# Shaping a nanobody interface against a PAS fold protein

The target is a PAS fold protein from Alphaproteobacteria, possibly a single domain of it. The site combines an N-terminal helix, the loop after it, a second helix and a short stretch of strand.

Target sequence: MSLSDLMETLQALPSEAPVVFLTDEGEIGAGYHVTELKLSHVTSIDCGTRIANWSEAALQLLDGANGRHMTVGKLSAILGQSMSRVSGLATVPLKAEFAHGNEGMQLYGIDTPELTGAKVIVRLTQLRAQCKPALEMPANQNLSSCCGVSPQSQCCG

Starting nanobody (VHH): EVQLVESGGGLVQPGGSLTLSCAASGFTFSDYIMAWYRQAPGKKRELVAGVSKGGITVYMDSVKGRFTISRDNAKNSVYLQMNSLRAEDTAVYYCAAKEWIPWFKLIMYWGQGTLVTVSS

Structure prediction before any mutation:
Amino acid sequence: MSLSDLMETLQALPSEAPVVFLTDEGEIGAGYHVTELKLSHVTSIDCGTRIANWSEAALQLLDGANGRHMTVGKLSAILGQSMSRVSGLATVPLKAEFAHGNEGMQLYGIDTPELTGAKVIVRLTQLRAQCKPALEMPANQNLSSCCGVSPQSQCCG
Amino acid sequence: EVQLVESGGGLVQPGGSLTLSCAASGFTFSDYIMAWYRQAPGKKRELVAGVSKGGITVYMDSVKGRFTISRDNAKNSVYLQMNSLRAEDTAVYYCAAKEWIPWFKLIMYWGQGTLVTVSS
Repeated sequence: MSLSDLMETLQALPSEAPVVFLTDEGEIGAGYHVTELKLSHVTSIDCGTRIANWSEAALQLLDGANGRHMTVGKLSAILGQSMSRVSGLATVPLKAEFAHGNEGMQLYGIDTPELTGAKVIVRLTQLRAQCKPALEMPANQNLSSCCGVSPQSQCCG
Repeated sequence: EVQLVESGGGLVQPGGSLTLSCAASGFTFSDYIMAWYRQAPGKKRELVAGVSKGGITVYMDSVKGRFTISRDNAKNSVYLQMNSLRAEDTAVYYCAAKEWIPWFKLIMYWGQGTLVTVSS
């Protein structure tokens, strides 16, 4: 999902509806706010020693304690202003950054917003490490060349 | 001038089906988000279904699985297929077009409405 995909969905939803973010641990606290939209340019080397380059975006959320959930209209305004000011932000893969209680920060995938009752629910799915060489192998290939460990164990970590 | 003309409303029995249509003119239809809203007597106007420029659809909970919104950019039209109708679906249904302009100001354009009555 990109920021433009998120925006396209939000714009079809009622602008006065509150936006509630959910993780597996529960709701992000009311009074949360967007602290930053980031565009990152990444160079990586994976456990198969392949180099990759890509760009990605992050939506950073600060946990609330008390207050109101921001509306679809307000969130859309924040996202739209960010896209207009930061070239290339709109079309790259988007992740969320958050931690309950604002201690530590984890990466989340962002699910498509859904209208549930009078609220718009955005589920955040905790991201996990993946072995890129294993994901790119043909179905007939085992993982013995990745990280030098047994095929049934975790490849590249 | 933006014009939205709804049609297809009427009286239908519970469990029945009905298709609403909205013909749009006066703007570049493919550039707009289209939606169906409804208002029952004494209640606030509420979103029933929306469809983005790119075809992403959203629905209120009570209609998911029963109603389908679609758009036909070639005909400048948006449709609401309503199945398994219930008495609580009785309302005036409004076609809406949404324009998001720079700095994310929202302008809503409304049709005149078409009455749907679900009664045995």

Every complex described here is a computer model, and every binding outcome is a prediction drawn from those models. Residues are numbered sequentially along each chain, not by an antibody scheme. Each trial changes the parent sequence, meaning the best nanobody so far, and a change is carried forward only where stated.

## CDR2 and CDR3 along the N-terminal helix

Trial 1 makes I56L in CDR2, where the isoleucine rests against target E8 and T9. Predicted affinity decreases. The variant has no reliable pose, but leucine's different branching may fit this helix less well.

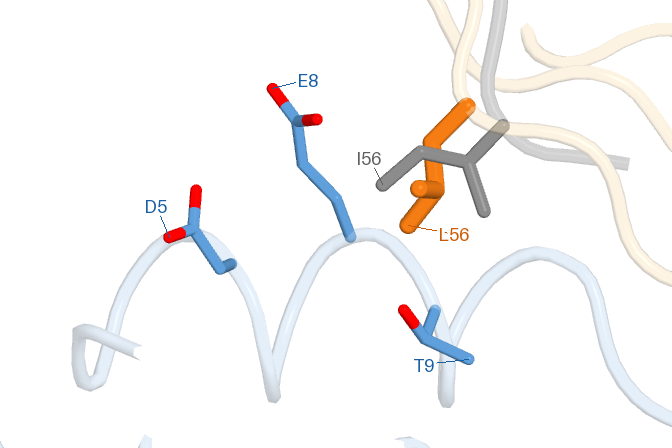
I56L beside target D5, E8 and T9, with the old side chain gray, the new one orange and target residues blue. Each close-up shows one of several predicted models, with close polar atoms joined by dashes; the text counts only contacts that most of the models share.

Trial 2 makes W100Y in CDR3, replacing a tryptophan that lies against target Q11 and S76. The variant is predicted to bind more tightly and becomes the parent sequence. Y100 keeps the Q11 contact and adds a hydrogen bond to that residue's backbone, so a smaller ring with a hydroxyl seems to suit this polar spot.

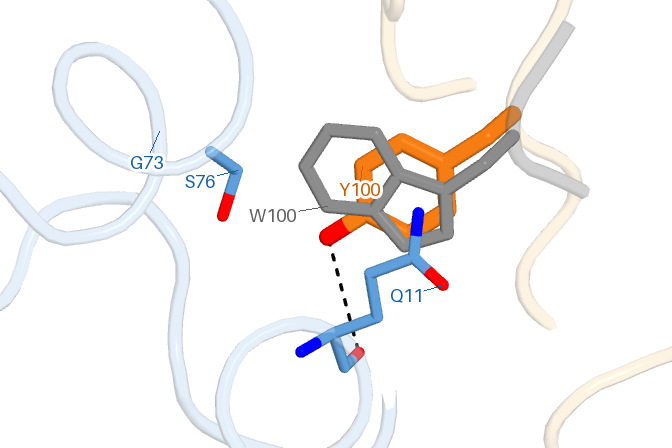
W100Y with target Q11, G73 and S76.

Trial 3 pairs K98F with Y100I. Binder K98 hydrogen-bonds to the backbone of target Q11 and L13, while Y100 bonds to and leans on Q11. The predicted loss is large, and no dependable pose emerges. Neither new side chain can form hydrogen bonds, a plausible cost that cannot be divided between the two changes.

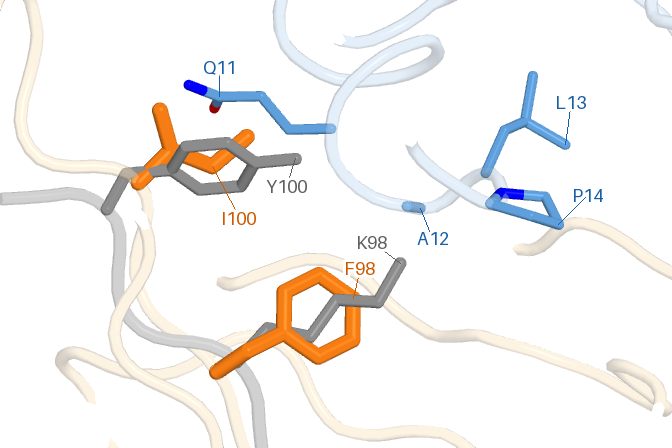
K98F and Y100I laid onto the earlier design's pose, with target Q11, A12, L13 and P14.

## Across the two helices

Trial 4 makes F104D in CDR3, where the ring currently covers target G80 on the second helix. Predicted affinity is lower. D104 touches target A77 and binder W103 reaches target Q81, but Y100 loses its hydrogen bond. A carboxylate is probably a poor match for a surface of glycine and alanine.

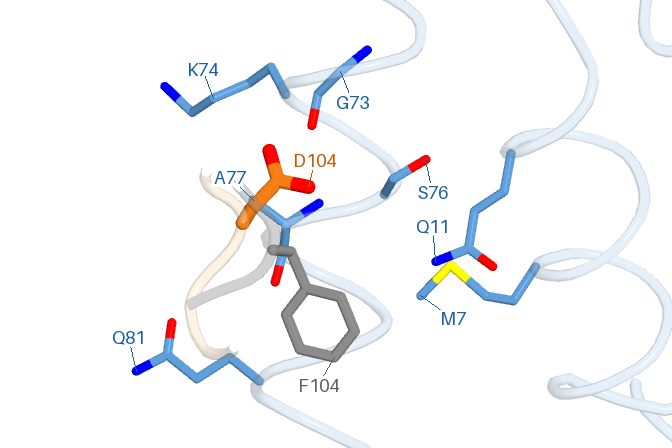
F104D with target residues including M7, S76, A77 and Q81.

Trial 5 combines I33L in CDR1 with Y100N. Both original residues contact target Q11, and I33 also meets A12. The modelled interface deteriorates sharply, leaving the pose uncertain. Altered branching, the missing ring or both could loosen the fit around Q11.

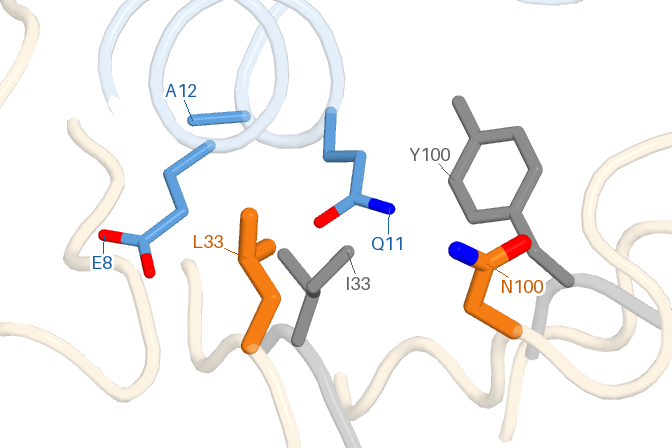
I33L and Y100N near target E8, Q11 and A12.

Trial 6 joins Y59V in CDR2 to F104Y. Y59 only grazes target L115, and F104 sits on target G80. Predicted affinity falls steeply, with no trustworthy pose to inspect. The added hydroxyl may be hard to accommodate, or Y59 may support the nanobody's own structure.

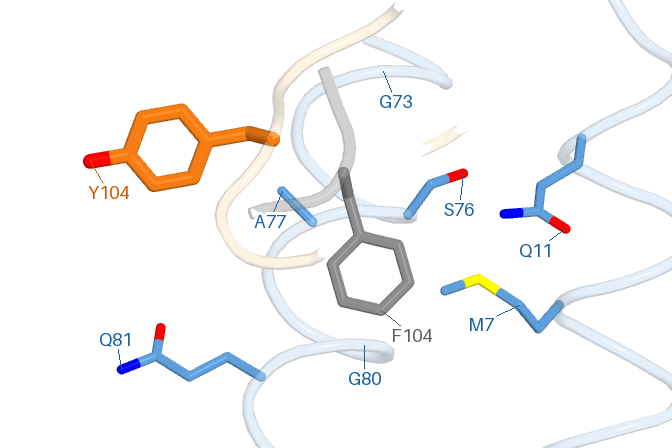
F104Y with target residues including M7, A77, G80 and Q81.

## CDR2 facing target E8 and A12

Trial 7 introduces K53N and G54R. K53 brushes target E8, and G54 hydrogen-bonds to it through the binder's backbone. This variant is predicted to bind more weakly. N53 remains marginal, R54 lies against E8 without the bond, and framework L47 gains contact with target L13. A positive charge beside the glutamate apparently does not offset the disturbance to this turn.

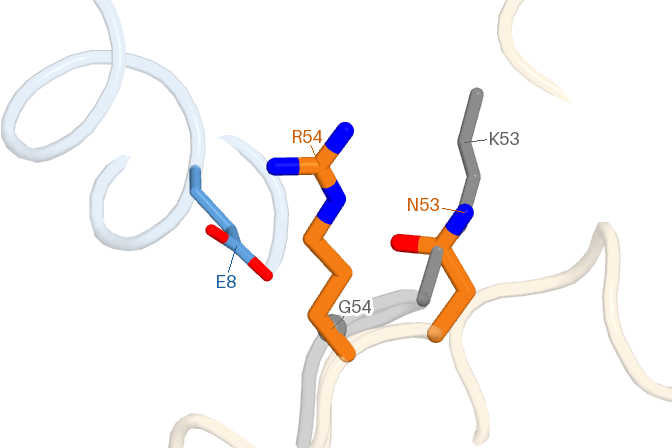
K53N and G54R beside target E8.

Trial 8 makes G50K at a glycine in faint contact with target A12. A large predicted loss follows. The variant cannot be placed with confidence, and a likely explanation is that a long, charged side chain has no room here.

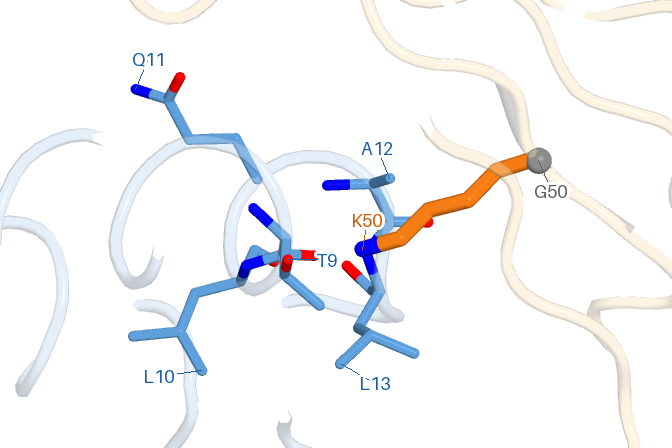
G50K laid onto the earlier design's pose, with target residues T9 through L13.

## CDR3 at the rim and on the second helix

Trial 9 makes W103N, replacing a tryptophan with no consistent target contact. Predicted affinity increases, and the change joins the parent sequence. N103 only skims target A77, so contacts explain little. A small polar residue may simply suit this rim position better.

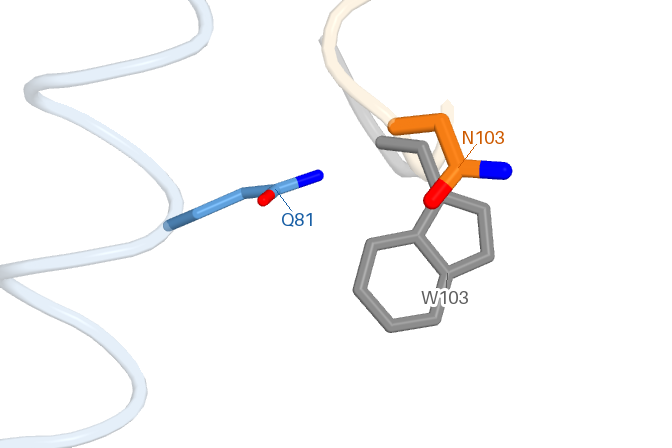
W103N near target Q81.

Trial 10 reverses a charge with K105E, at another position without a lasting target contact. The modelled interface deteriorates. E105 makes no stable contact either, leaving the result unexplained.

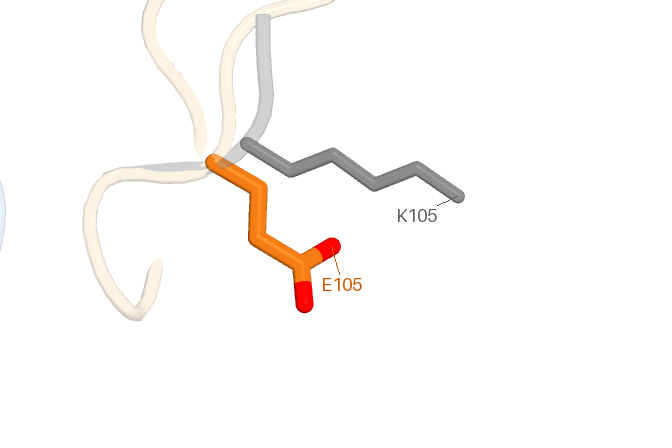
K105E, with no target residue close enough to be drawn.

Trial 11 combines E99F with K105E, and neither original residue engages the target steadily. The result is a predicted gain, so both enter the parent sequence. The new side chains also lack steady contacts. Elsewhere, binder L47 picks up target L13, and binder D61 loses its hydrogen bond to the backbone of target G117. Since K105E alone is unfavorable, E99F appears to supply the benefit in this pairing, perhaps by shaping CDR3.

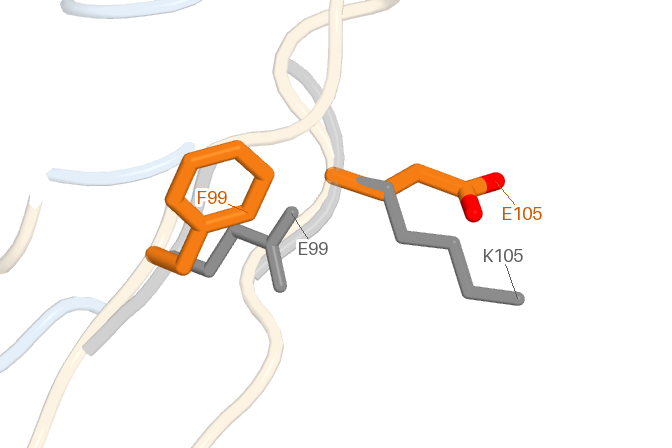
E99F and K105E, with no target residue near enough to show.

Trial 12 makes F104T, at a ring that now spans target M7, A77, G80 and Q81. Predicted affinity decreases. T104 holds none of these contacts, probably because it is too short to bridge the two helices.

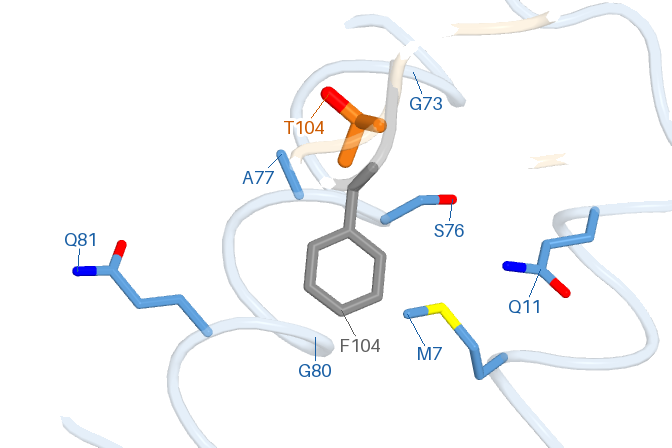
F104T with target residues including M7, A77, G80 and Q81.

## The stretch from target E8 to L13

Trial 13 makes I33S, where the isoleucine presses on target Q11 and A12. Predicted affinity is much lower. S33 retains only Q11. Binder Y100 gains contact with target S76, while framework K64 loses a salt bridge to target E114. Serine likely leaves the methyl group of A12 without enough nonpolar cover.

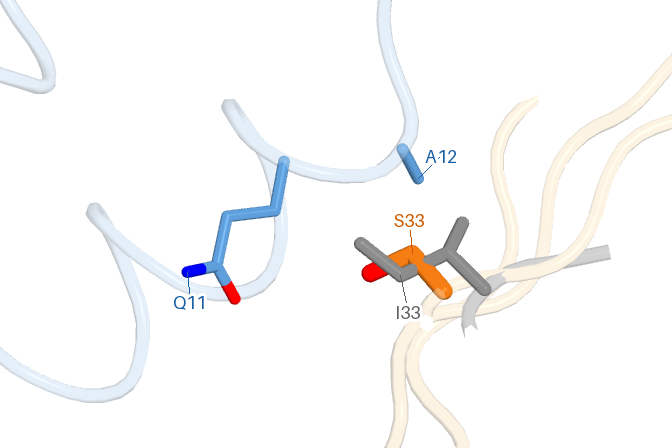
I33S beside target Q11 and A12.

Trial 14 brings together S52N and V58Y in CDR2. S52 touches and hydrogen-bonds to target E8, and V58 nestles against target A12 and L13. The variant is predicted to bind far more weakly. Its pose is unresolved, but both replacements are larger, and either could crowd the target.

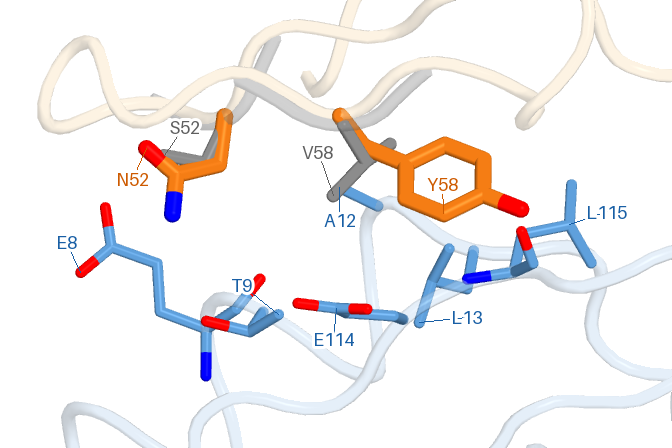
S52N and V58Y laid onto the earlier design's pose, with target residues including E8, A12 and L13.

Trial 15 makes V58T, exchanging a methyl for a hydroxyl on the side chain that meets target A12 and L13. Predicted affinity drops sharply. T58 keeps both contacts and even hydrogen-bonds to the A12 backbone, so contacts alone do not explain the loss. Burying a hydroxyl may cost more than the new bond repays.

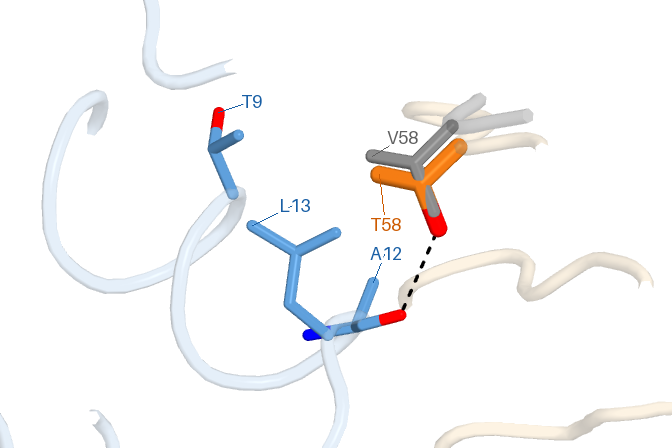
V58T with target T9, A12 and L13.

Trial 16 makes G54S at the glycine whose backbone bonds to target E8. Predicted affinity is essentially unchanged, and the parent sequence keeps glycine. S54 also hydrogen-bonds to E8, although binder I56 loses its contact with that residue. The turn seems to tolerate a small residue that preserves a bond.

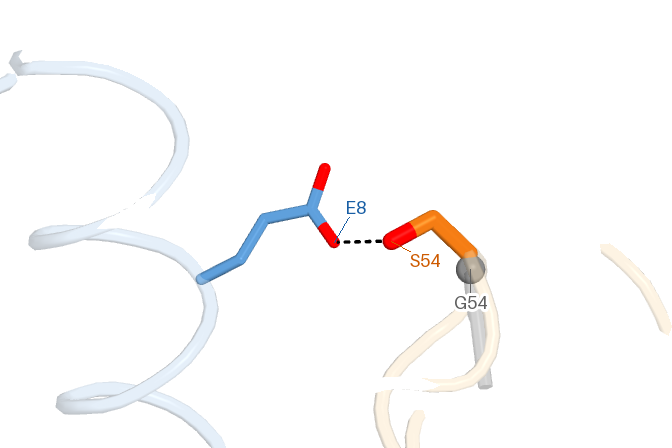
G54S beside target E8.

Trial 17 couples I56N with Y100H. I56 lies along target E8 and T9, and Y100 rests on target Q11, without a hydrogen bond in the current parent sequence. The modelled interface deteriorates greatly and has no reliable pose. Both changes remove nonpolar surface, which may weaken packing along the helix.

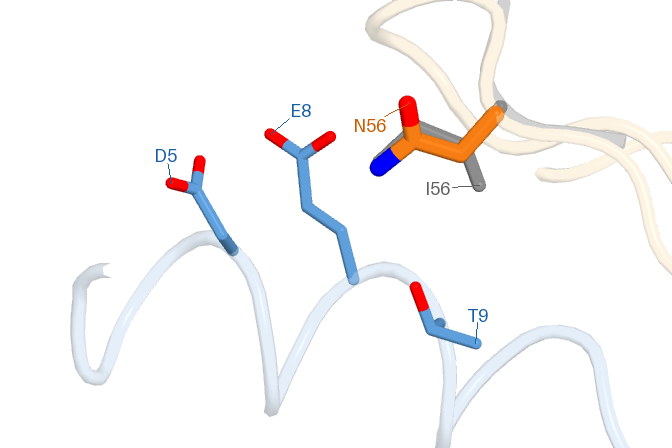
I56N with target D5, E8 and T9.

## The whole interface

The best design is the one from trial 11, carrying E99F, W100Y, W103N and K105E. Its predicted affinity is far higher than that of the starting nanobody, and its interface is modelled with confidence.

Final sequence: EVQLVESGGGLVQPGGSLTLSCAASGFTFSDYIMAWYRQAPGKKRELVAGVSKGGITVYMDSVKGRFTISRDNAKNSVYLQMNSLRAEDTAVYYCAAKFYIPNFELIMYWGQGTLVTVSS

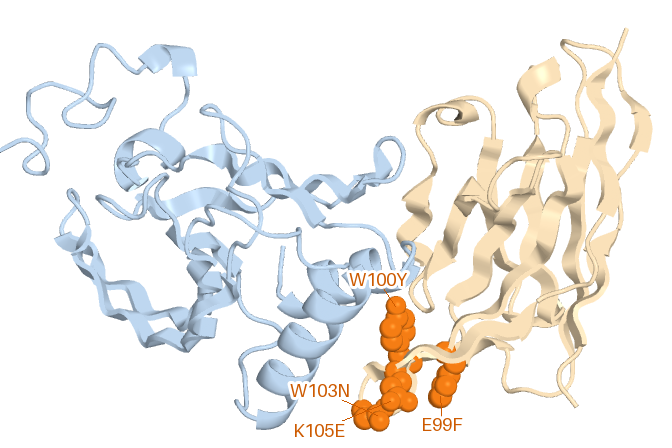
The whole final complex, with the target pale blue, the binder pale orange and side chains that differ from the start as orange spheres.

The predictions favor a close nonpolar fit along the target's N-terminal helix, provided by binder I33, I56 and V58. Hydrogen bonds accompany that packing, from binder S52 and G54 to target E8 and from binder K98 to the backbone of target Q11 and L13. In CDR3, they favor tyrosine at 100 against target Q11 and phenylalanine at 104 across both helices. Framework L47, D61 and K64 extend the interface to the target's loop and strand, though no trial varies them.

At the rim, the models prefer asparagine to tryptophan at binder position 103, and favor E105 only when it comes with F99. They argue against polar residues at 33 and 58, long side chains at 50 and probably 54, leucine at 56, and loss of the ring at 104. Around target A12 in particular, snug nonpolar packing appears to be worth more than an extra hydrogen bond.